Biochemist: The target is arsenate reductase (glutaredoxin) from Nitrospirales: MADILIYHKPTCSTCRQVIKLVEESGQPFTTINYYEKTFSKSTLKGLLKKAGIKSSEIIRKKEEIYKKLNLQDSEFTDDELLDILIKHPDLIQRPLVQKGDQVILARPPETVSKILN

The starting minibinder is: SERQRWAWKIFYNMMQDFAESNGLTEYLEEYVEEDENYEPTEEELEEIREMMEEVDDFEDHPEKDPKAMLRMMINLYERLRRRR

Computed backbone of the complex, before any changes:
């Protein structure tokens, strides 16, 4: 039986709401603070592949680091963006929720229902 | 729909969590009582989602006034439910 994994940032209200919804479902789960247990490239790549989303679709564009690196004016491959994301956790949109082979970006929080079925 | 009602409940829960985290629980309770049966329209859901992103931006910029942020959430909540 696959536990639900919630990759989160503790100070994020969206993350806390998603965790609450998963907890209320009664399904076993584990939270992973990706500022403490940082993503490896292989882990994040695998999550995004299972979610069917590109690295460009998980970048937080309002962050100061996004502007500092000129990501809006640059053309990066998906792989290059992935390297940037693992180095700069502030750029990673959260939470990512995994149950077995299913991964979603649970934003807004109610979308987590897609995995809790 | 059940999803729309669930989104409304989640928004209230977010306000409650925010208020508790910032020592503003009494302020929230003074202005808002939970309306468990309200069902937002799709347009109203978009307004709620935009507010949730404003909260996310607030949390990344802790120099901002939490009471002002909570007031914005309360104003949206009360405006939407009173339209009906």
């Amino acid at each position: 039986m696959a536990d639900i994994l919630i990759y989160h940032k503790p100070t994020c209200s969206t993350c806390r709401q998603v965790i609450k919804l998963v907890e209320e479902s009664g399904q076993p789960f584990t939270t992973i603070n990706y500022y403490e247990k940082t993503f490896s490239k292989s882990t994040l790549k695998g999550l995004l592949k299972k979610a069917g989303i590109k690295s460009s679709e998980i970048i937080r564009k309002k962050e100061e680091i996004y502007k500092k690196l000129n990501l809006q004016d640059s053309e990066f491959t998906d792989d290059e963006l992935l390297d940037i994301l693992i180095k700069h956790p502030d750029l990673i949109q959260r939470p990512l929720v995994q149950k077995g082979d299913q991964v979603i970006l649970a934003r807004p929080p109610e979308t987590v229902s897609k995995i809790l079925n | 729909s059940e999803r729309q009602r669930w989104a409304w409940k989640i928004f209230y829960n977010m306000m409650q969590d925010f208020a508790e985290s910032n020592g503003l629980t009494e302020y929230l309770e003074e202005y808002v009582e939970e309306d468990e049966n309200y069902e937002p329209t799709e347009e109203e859901l978009e307004e709620i989602r935009e507010m949730m992103e404003e909260v996310d931006d607030f949390e990344d910029h802790p120099e901002k006034d939490p009471k002002a942020m909570l007031r914005m959430m309360i104003n949206l909540y009360e405006r939407l439910r009173r339209r009906r």

Structural biologist: All the structures and binding effects here are computed rather than measured, so they may be mistaken.

Biochemist: The binder's D57 forms a salt bridge with the target's K62. I claim the D57K candidate binds better than the starting design. Do you agree?

Structural biologist: I disagree; it is predicted to bind worse. The new lysine lies against K62, probably trading attraction for repulsion between positive charges. The starting design remains the incumbent, our best so far.

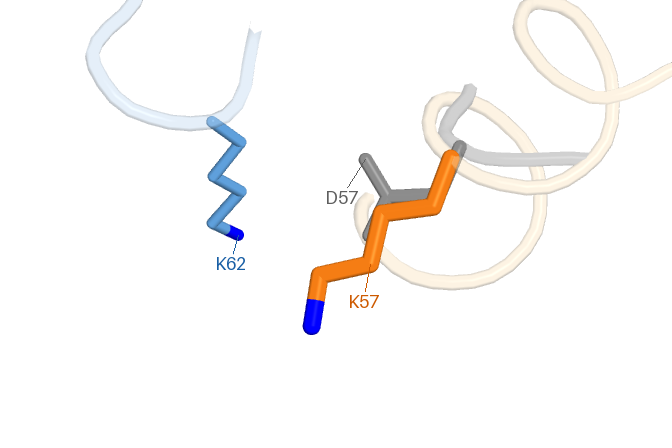
D57K beside the target's K62, with the old side chain gray, the new one orange and target residues blue. In every panel, a dashed line is a polar contact in that particular model; a bond that most other predictions lack is treated as absent in the text.

Biochemist: Tell me whether S21L/E53D/E59H/D60N affects binding. Binder S21 grazes target R16, and E53 pairs with target R107. E59 contacts the target's C12, S13 and R16, while D60 bridges to its K9, R60 and R94 and sits near its E63.

Structural biologist: It seems to: predicted binding weakens greatly, and the binder cannot be placed reliably. Removing acids that face a positive surface is a plausible cause, though no single mutation can be blamed. The incumbent stays.

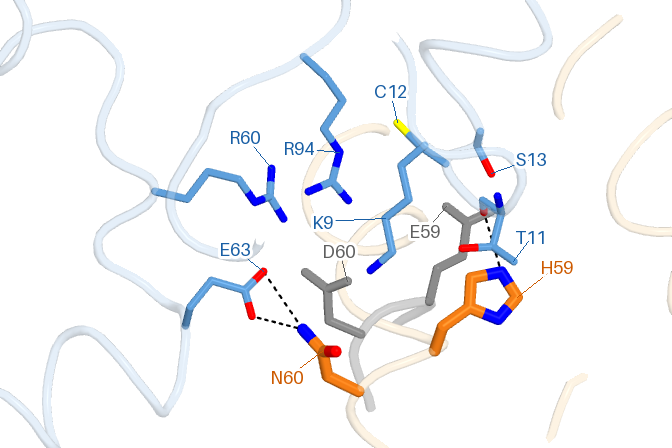
E59H and D60N with the target's K9, C12, S13, R60, E63 and R94.

Biochemist: Q4, in the binder's first helix, has no lasting contact with the target. What would you anticipate from Q4N?

Structural biologist: Essentially no change in predicted binding. The shorter amide doesn't engage the target either, so we keep glutamine.

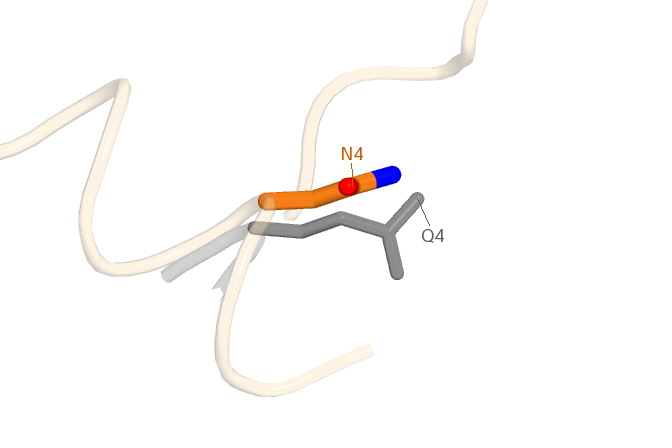
Q4N, with no target residue near enough to draw.

Biochemist: D17, also in the first helix, makes a salt bridge with target R16. Would D17W be worth keeping?

Structural biologist: No, predicted binding declines sharply. Tryptophan rests against the target's S13 and R16, and binder D60 gains contact with target E63, but both position 17 and binder E59 lose their salt bridges to R16. The ring apparently cannot make up for that charge pairing.

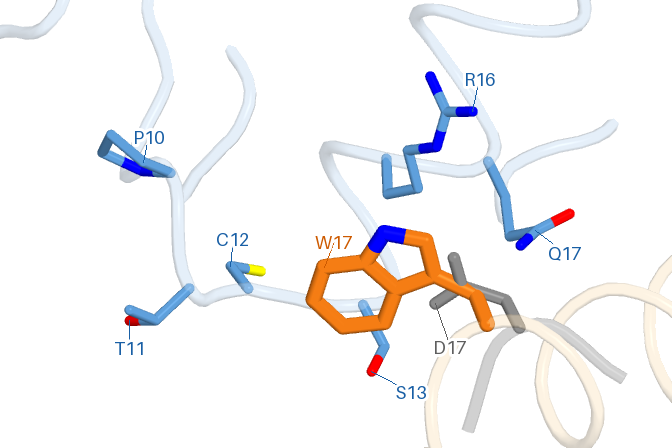
D17W with the target's S13, R16 and Q17.

Biochemist: Back to binder S21, which only brushes target R16. Is S21I likely to gain or lose affinity?

Structural biologist: Likely to gain, by the predictions. Isoleucine settles against R16. Arginine has a hydrocarbon stem beneath its charged tip, and a nonpolar neighbour may cover it better than a small serine can. This candidate becomes the incumbent.

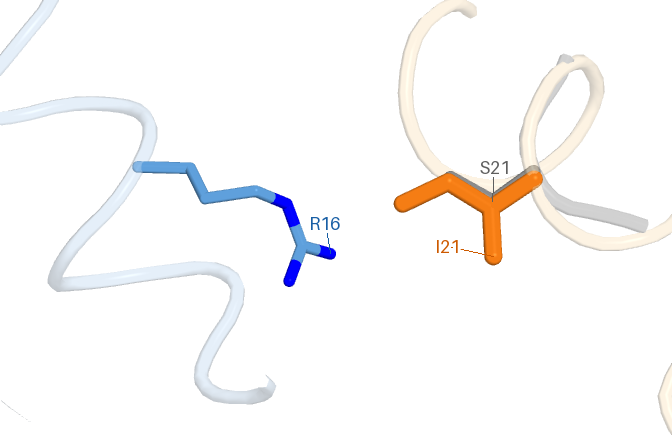
S21I beside the target's R16.

Biochemist: Characterise the effect of I21S/Y38D/R49L/E53Q. Binder I21 leans on target R16, and Y38 lies in a loop without stable target contact. In the third helix, R49 skims target P108 and E53 pairs with target R107.

Structural biologist: Very unfavourable: predicted binding suffers badly, and no dependable bound arrangement emerges. Undoing the isoleucine gain and neutralising E53 could both contribute, but their shares can't be separated. We discard the set.

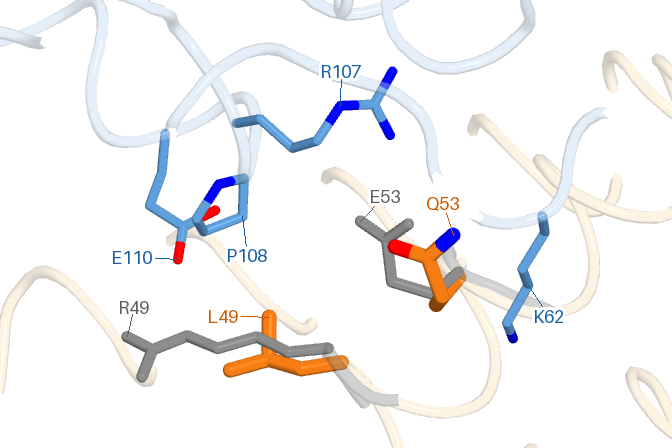
R49L and E53Q with the target's K62, R107, P108 and E110.

Biochemist: My claim is that A7G/E53R/D57N/E59L beats the incumbent. Binder A7 rests on target E110; E53, D57 and E59 pair with the target's R107, K62 and R16, respectively, and E59 also hydrogen-bonds to target S13. Agree or disagree?

Structural biologist: Disagree; it is expected to bind far worse, and its position on the target is uncertain. The set strips negative charge from the third helix and puts arginine where R107 had a partner. Glycine may also loosen the first helix. Any of these could matter.

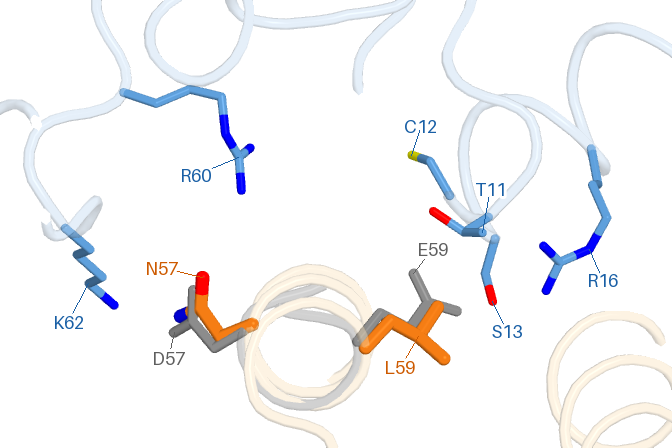
E59L and D57N, overlaid on the earlier design's pose, with the target's C12, S13, R16 and K62.

Biochemist: Binder I10 nestles among the target's Q17, L21, P109 and E110. Does I10V affect binding?

Structural biologist: It doesn't appear to in the predictions. Valine, one carbon smaller, keeps L21 and P109 while losing Q17 and E110, suggesting that the nonpolar contacts are the useful ones. Isoleucine stays in the incumbent.

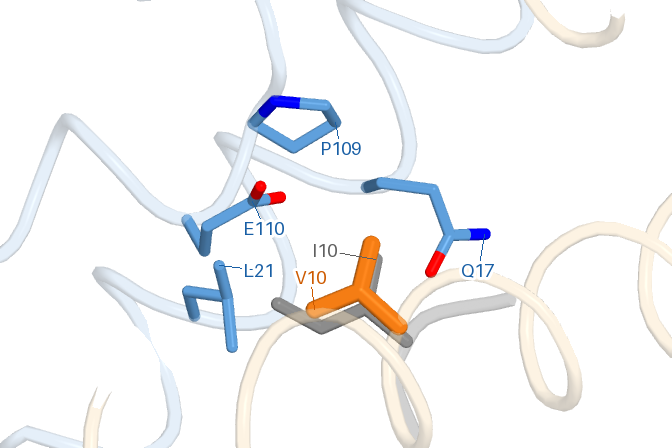
I10V with the target's Q17, L21, P109 and E110.

Biochemist: If you tried E53A alone, at the binder glutamate that pairs with target R107, what would you expect?

Structural biologist: A large decline in computed binding. Alanine makes no sustained contact with the target. Since nothing else is mutated, this points to the R107 salt bridge as an anchor, and may partly explain the earlier sets that altered E53. Glutamate stays.

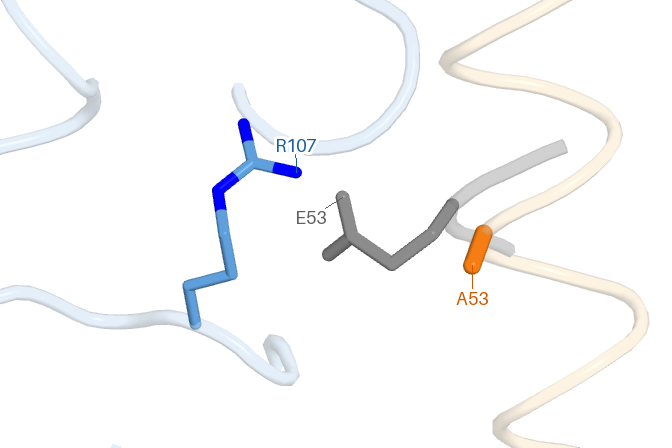
E53A beside the target's R107.

Biochemist: Binder D17 still pairs with target R16. If D17Y were adopted, would it earn its place?

Structural biologist: No, modelled binding falls steeply. Tyrosine touches R16 but cannot form the salt bridge. Binder E59 and I21 also lose their hold on R16, and binder M14 loses target Q17. As with tryptophan, a bulky neutral ring seems to disrupt the whole neighbourhood.

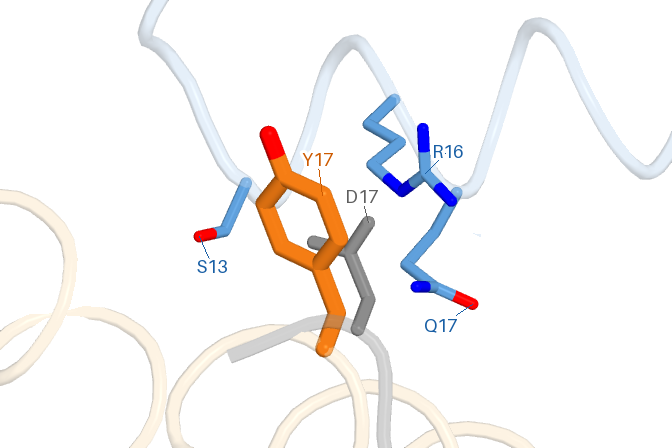
D17Y with the target's S13, R16 and Q17.

Biochemist: Binder N13 makes only glancing contact with the target's Q17 and K20. Assess whether N13G gains or loses affinity.

Structural biologist: Likely neither; predicted affinity holds. Glycine still brushes Q17, although binder I10 loses contact with that residue. The asparagine side chain apparently contributes little, but removing it brings no benefit, so the incumbent is unchanged.

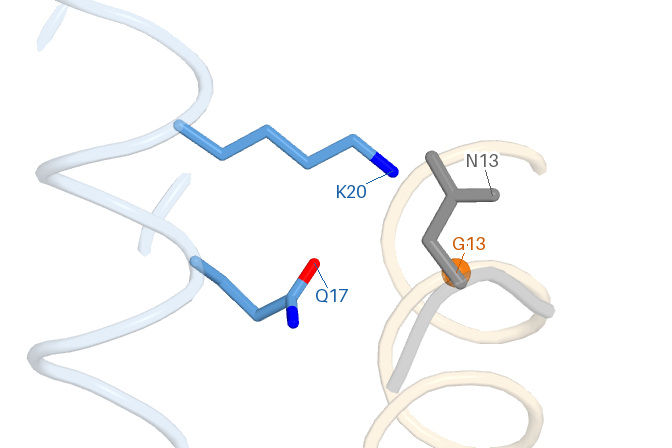
N13G with the target's Q17 and K20.

Biochemist: W6, in the binder's first helix, lies across the target's L21, E110 and S113. How would you characterise W6L?

Structural biologist: Favourable: predicted binding improves. Leucine retains only the E110 contact, so the contacts don't explain the gain. Perhaps the smaller side chain lets the helix sit more comfortably. W6L joins S21I in the new incumbent.

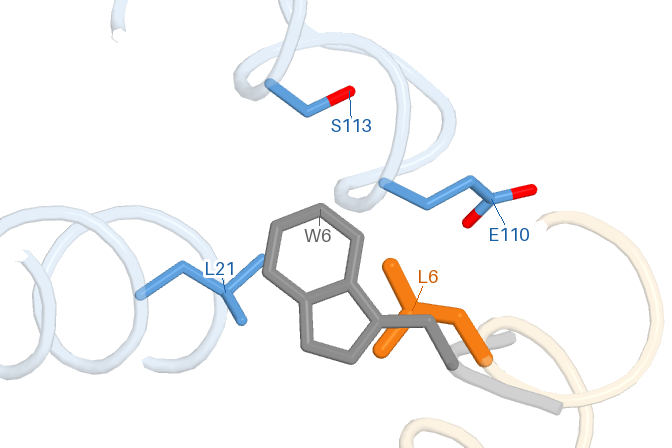
W6L with the target's L21, E110 and S113.

Biochemist: The binder's K9 has no persistent partner on the target. I claim K9R is a better binder than the incumbent. Do you agree?

Structural biologist: I disagree; the prediction is about equal. Arginine does form a salt bridge with target E24, but the pairing may be too exposed to water to add much. We keep lysine.

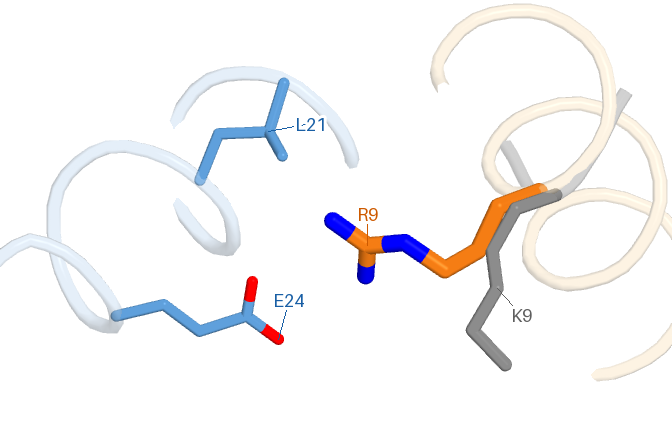
K9R with the target's L21 and E24.

Biochemist: Tell me whether Q4N/I10V/N13S/A68E changes binding. Binder I10 contacts the target's Q17, L21, P109 and E110, and N13 grazes its Q17. Neither Q4 nor A68, in the binder's fourth helix, touches the target consistently.

Structural biologist: It seems to: predicted binding improves, and the whole set enters the incumbent. The binder's new S13 hydrogen-bonds to target Q17 and K20, with a backbone hydrogen bond to Q17 too. V10 keeps the target's Q17, L21 and P109, and binder K9 now pairs with target E24. N4 and E68 make no lasting contact.

The serine's bonds are an appealing explanation, since Q4N and I10V were each neutral in earlier designs. Still, neither N13S nor A68E appears alone, so the credit belongs to the combination.

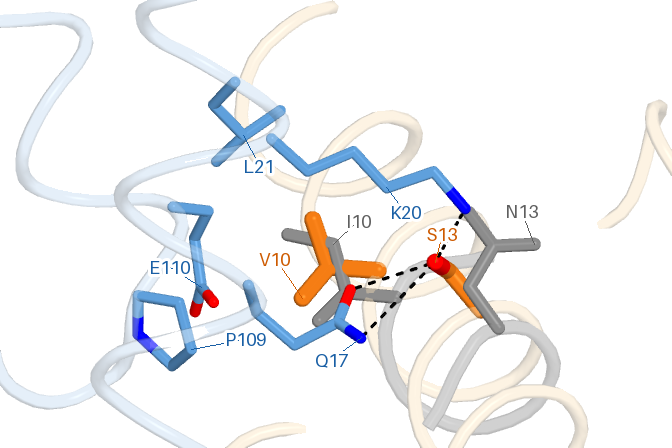
I10V and N13S with the target's Q17, K20, L21, P109 and E110.

Biochemist: T41 sits in a binder loop with no regular target contact. What outcome would you anticipate for T41S?

Structural biologist: Virtually no change in computed binding. Serine keeps the hydroxyl and likewise stays clear of the target. The incumbent retains threonine.

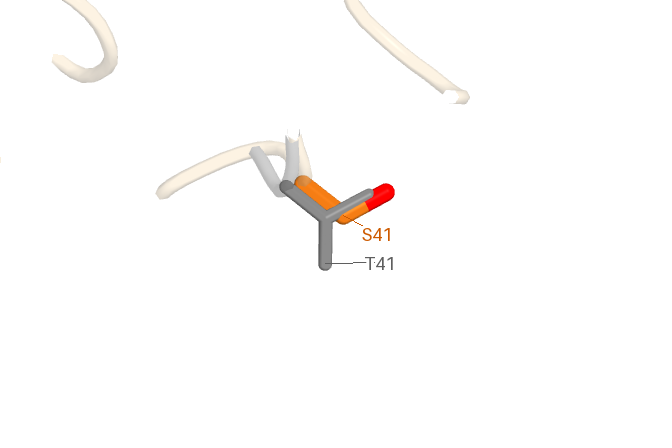
T41S, with no target residue within drawing range.

Biochemist: Would L6E/S13E/E53I/D56E be worth adopting? Binder L6 rests on target E110, and S13 hydrogen-bonds to target Q17 and K20. E53 pairs with the target's R107, and D56 with its R60, R94 and R107.

Structural biologist: No, predicted binding drops a long way. Binder E56 preserves the arginine bridges and D60 gains one to target R94, but I53 abandons R107 and merely grazes target K62. E6 only skims target L21 and E110. E13 pairs with target K20 but sits near the like-charged E24, which binder K9 no longer holds, and V10 loses target Q17. Given E53A, losing that glutamate is a likely contributor, though the others may hurt too.

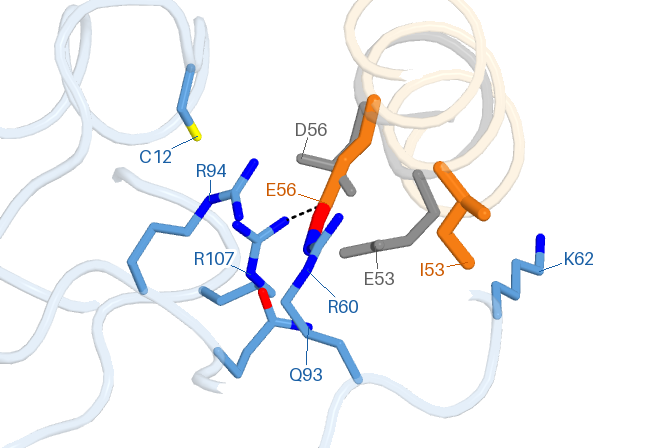
D56E and E53I with the target's R60, K62, R94 and R107.

Biochemist: Is L6I/V10L/D56N/E59M likely to gain or lose affinity? Binder L6 touches target E110, and V10 the target's Q17, L21 and P109. D56 bridges to the target's R60, R94 and R107, while E59 engages its C12, S13 and R16.

Structural biologist: Likely to lose a great deal, by prediction, with no trustworthy placement on the target. The nonpolar swaps look mild, whereas D56N and E59M remove well-connected charges. I suspect those, but this candidate can't isolate them. The incumbent stands.

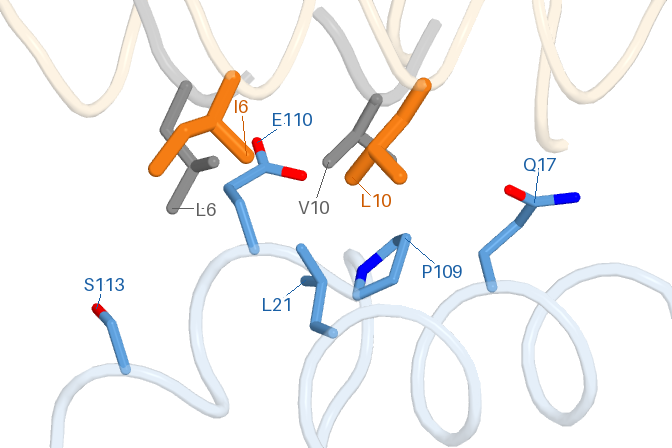
V10L and L6I with the target's Q17, L21, P109, E110 and S113.

Biochemist: Which design comes out best overall?

Structural biologist: The one carrying Q4N/W6L/I10V/N13S/S21I/A68E. It is predicted to bind far better than the start, with a confidently modelled interface.

Its sequence is: SERNRLAWKVFYSMMQDFAEINGLTEYLEEYVEEDENYEPTEEELEEIREMMEEVDDFEDHPEKDPKEMLRMMINLYERLRRRR

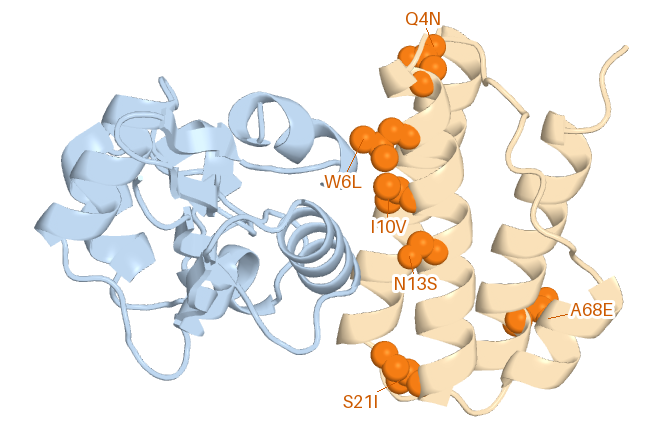
The final complex, with the target pale blue, the binder pale orange and side chains that differ from the start as orange spheres.

Biochemist: So what does this target want from a binder?

Structural biologist: The predictions favour acids facing its positive residues. The clearest cases are binder D17 against target R16, E53 against R107 and D57 against K62. Binder D56, E59 and D60 extend that network across the target's R60, R94, R107, S13 and R16, though they are only ever mutated in combinations.

Alongside the acids, the predictions favour moderately sized nonpolar side chains: isoleucine at binder position 21 against target R16, leucine rather than tryptophan at 6 by target E110, and valine or isoleucine at 10 against target L21 and P109. Binder A7, M14, R49 and M52 complete the packing. Serine at binder 13 offers hydrogen bonds to target Q17 and K20, although its own contribution is unproven.

They argue against aromatic rings at binder 17, a positive charge at 57, giving up the glutamate at 53, and removing several acids together. Conservative swaps away from the interface, or an added salt bridge to target E24, are expected to do little on their own.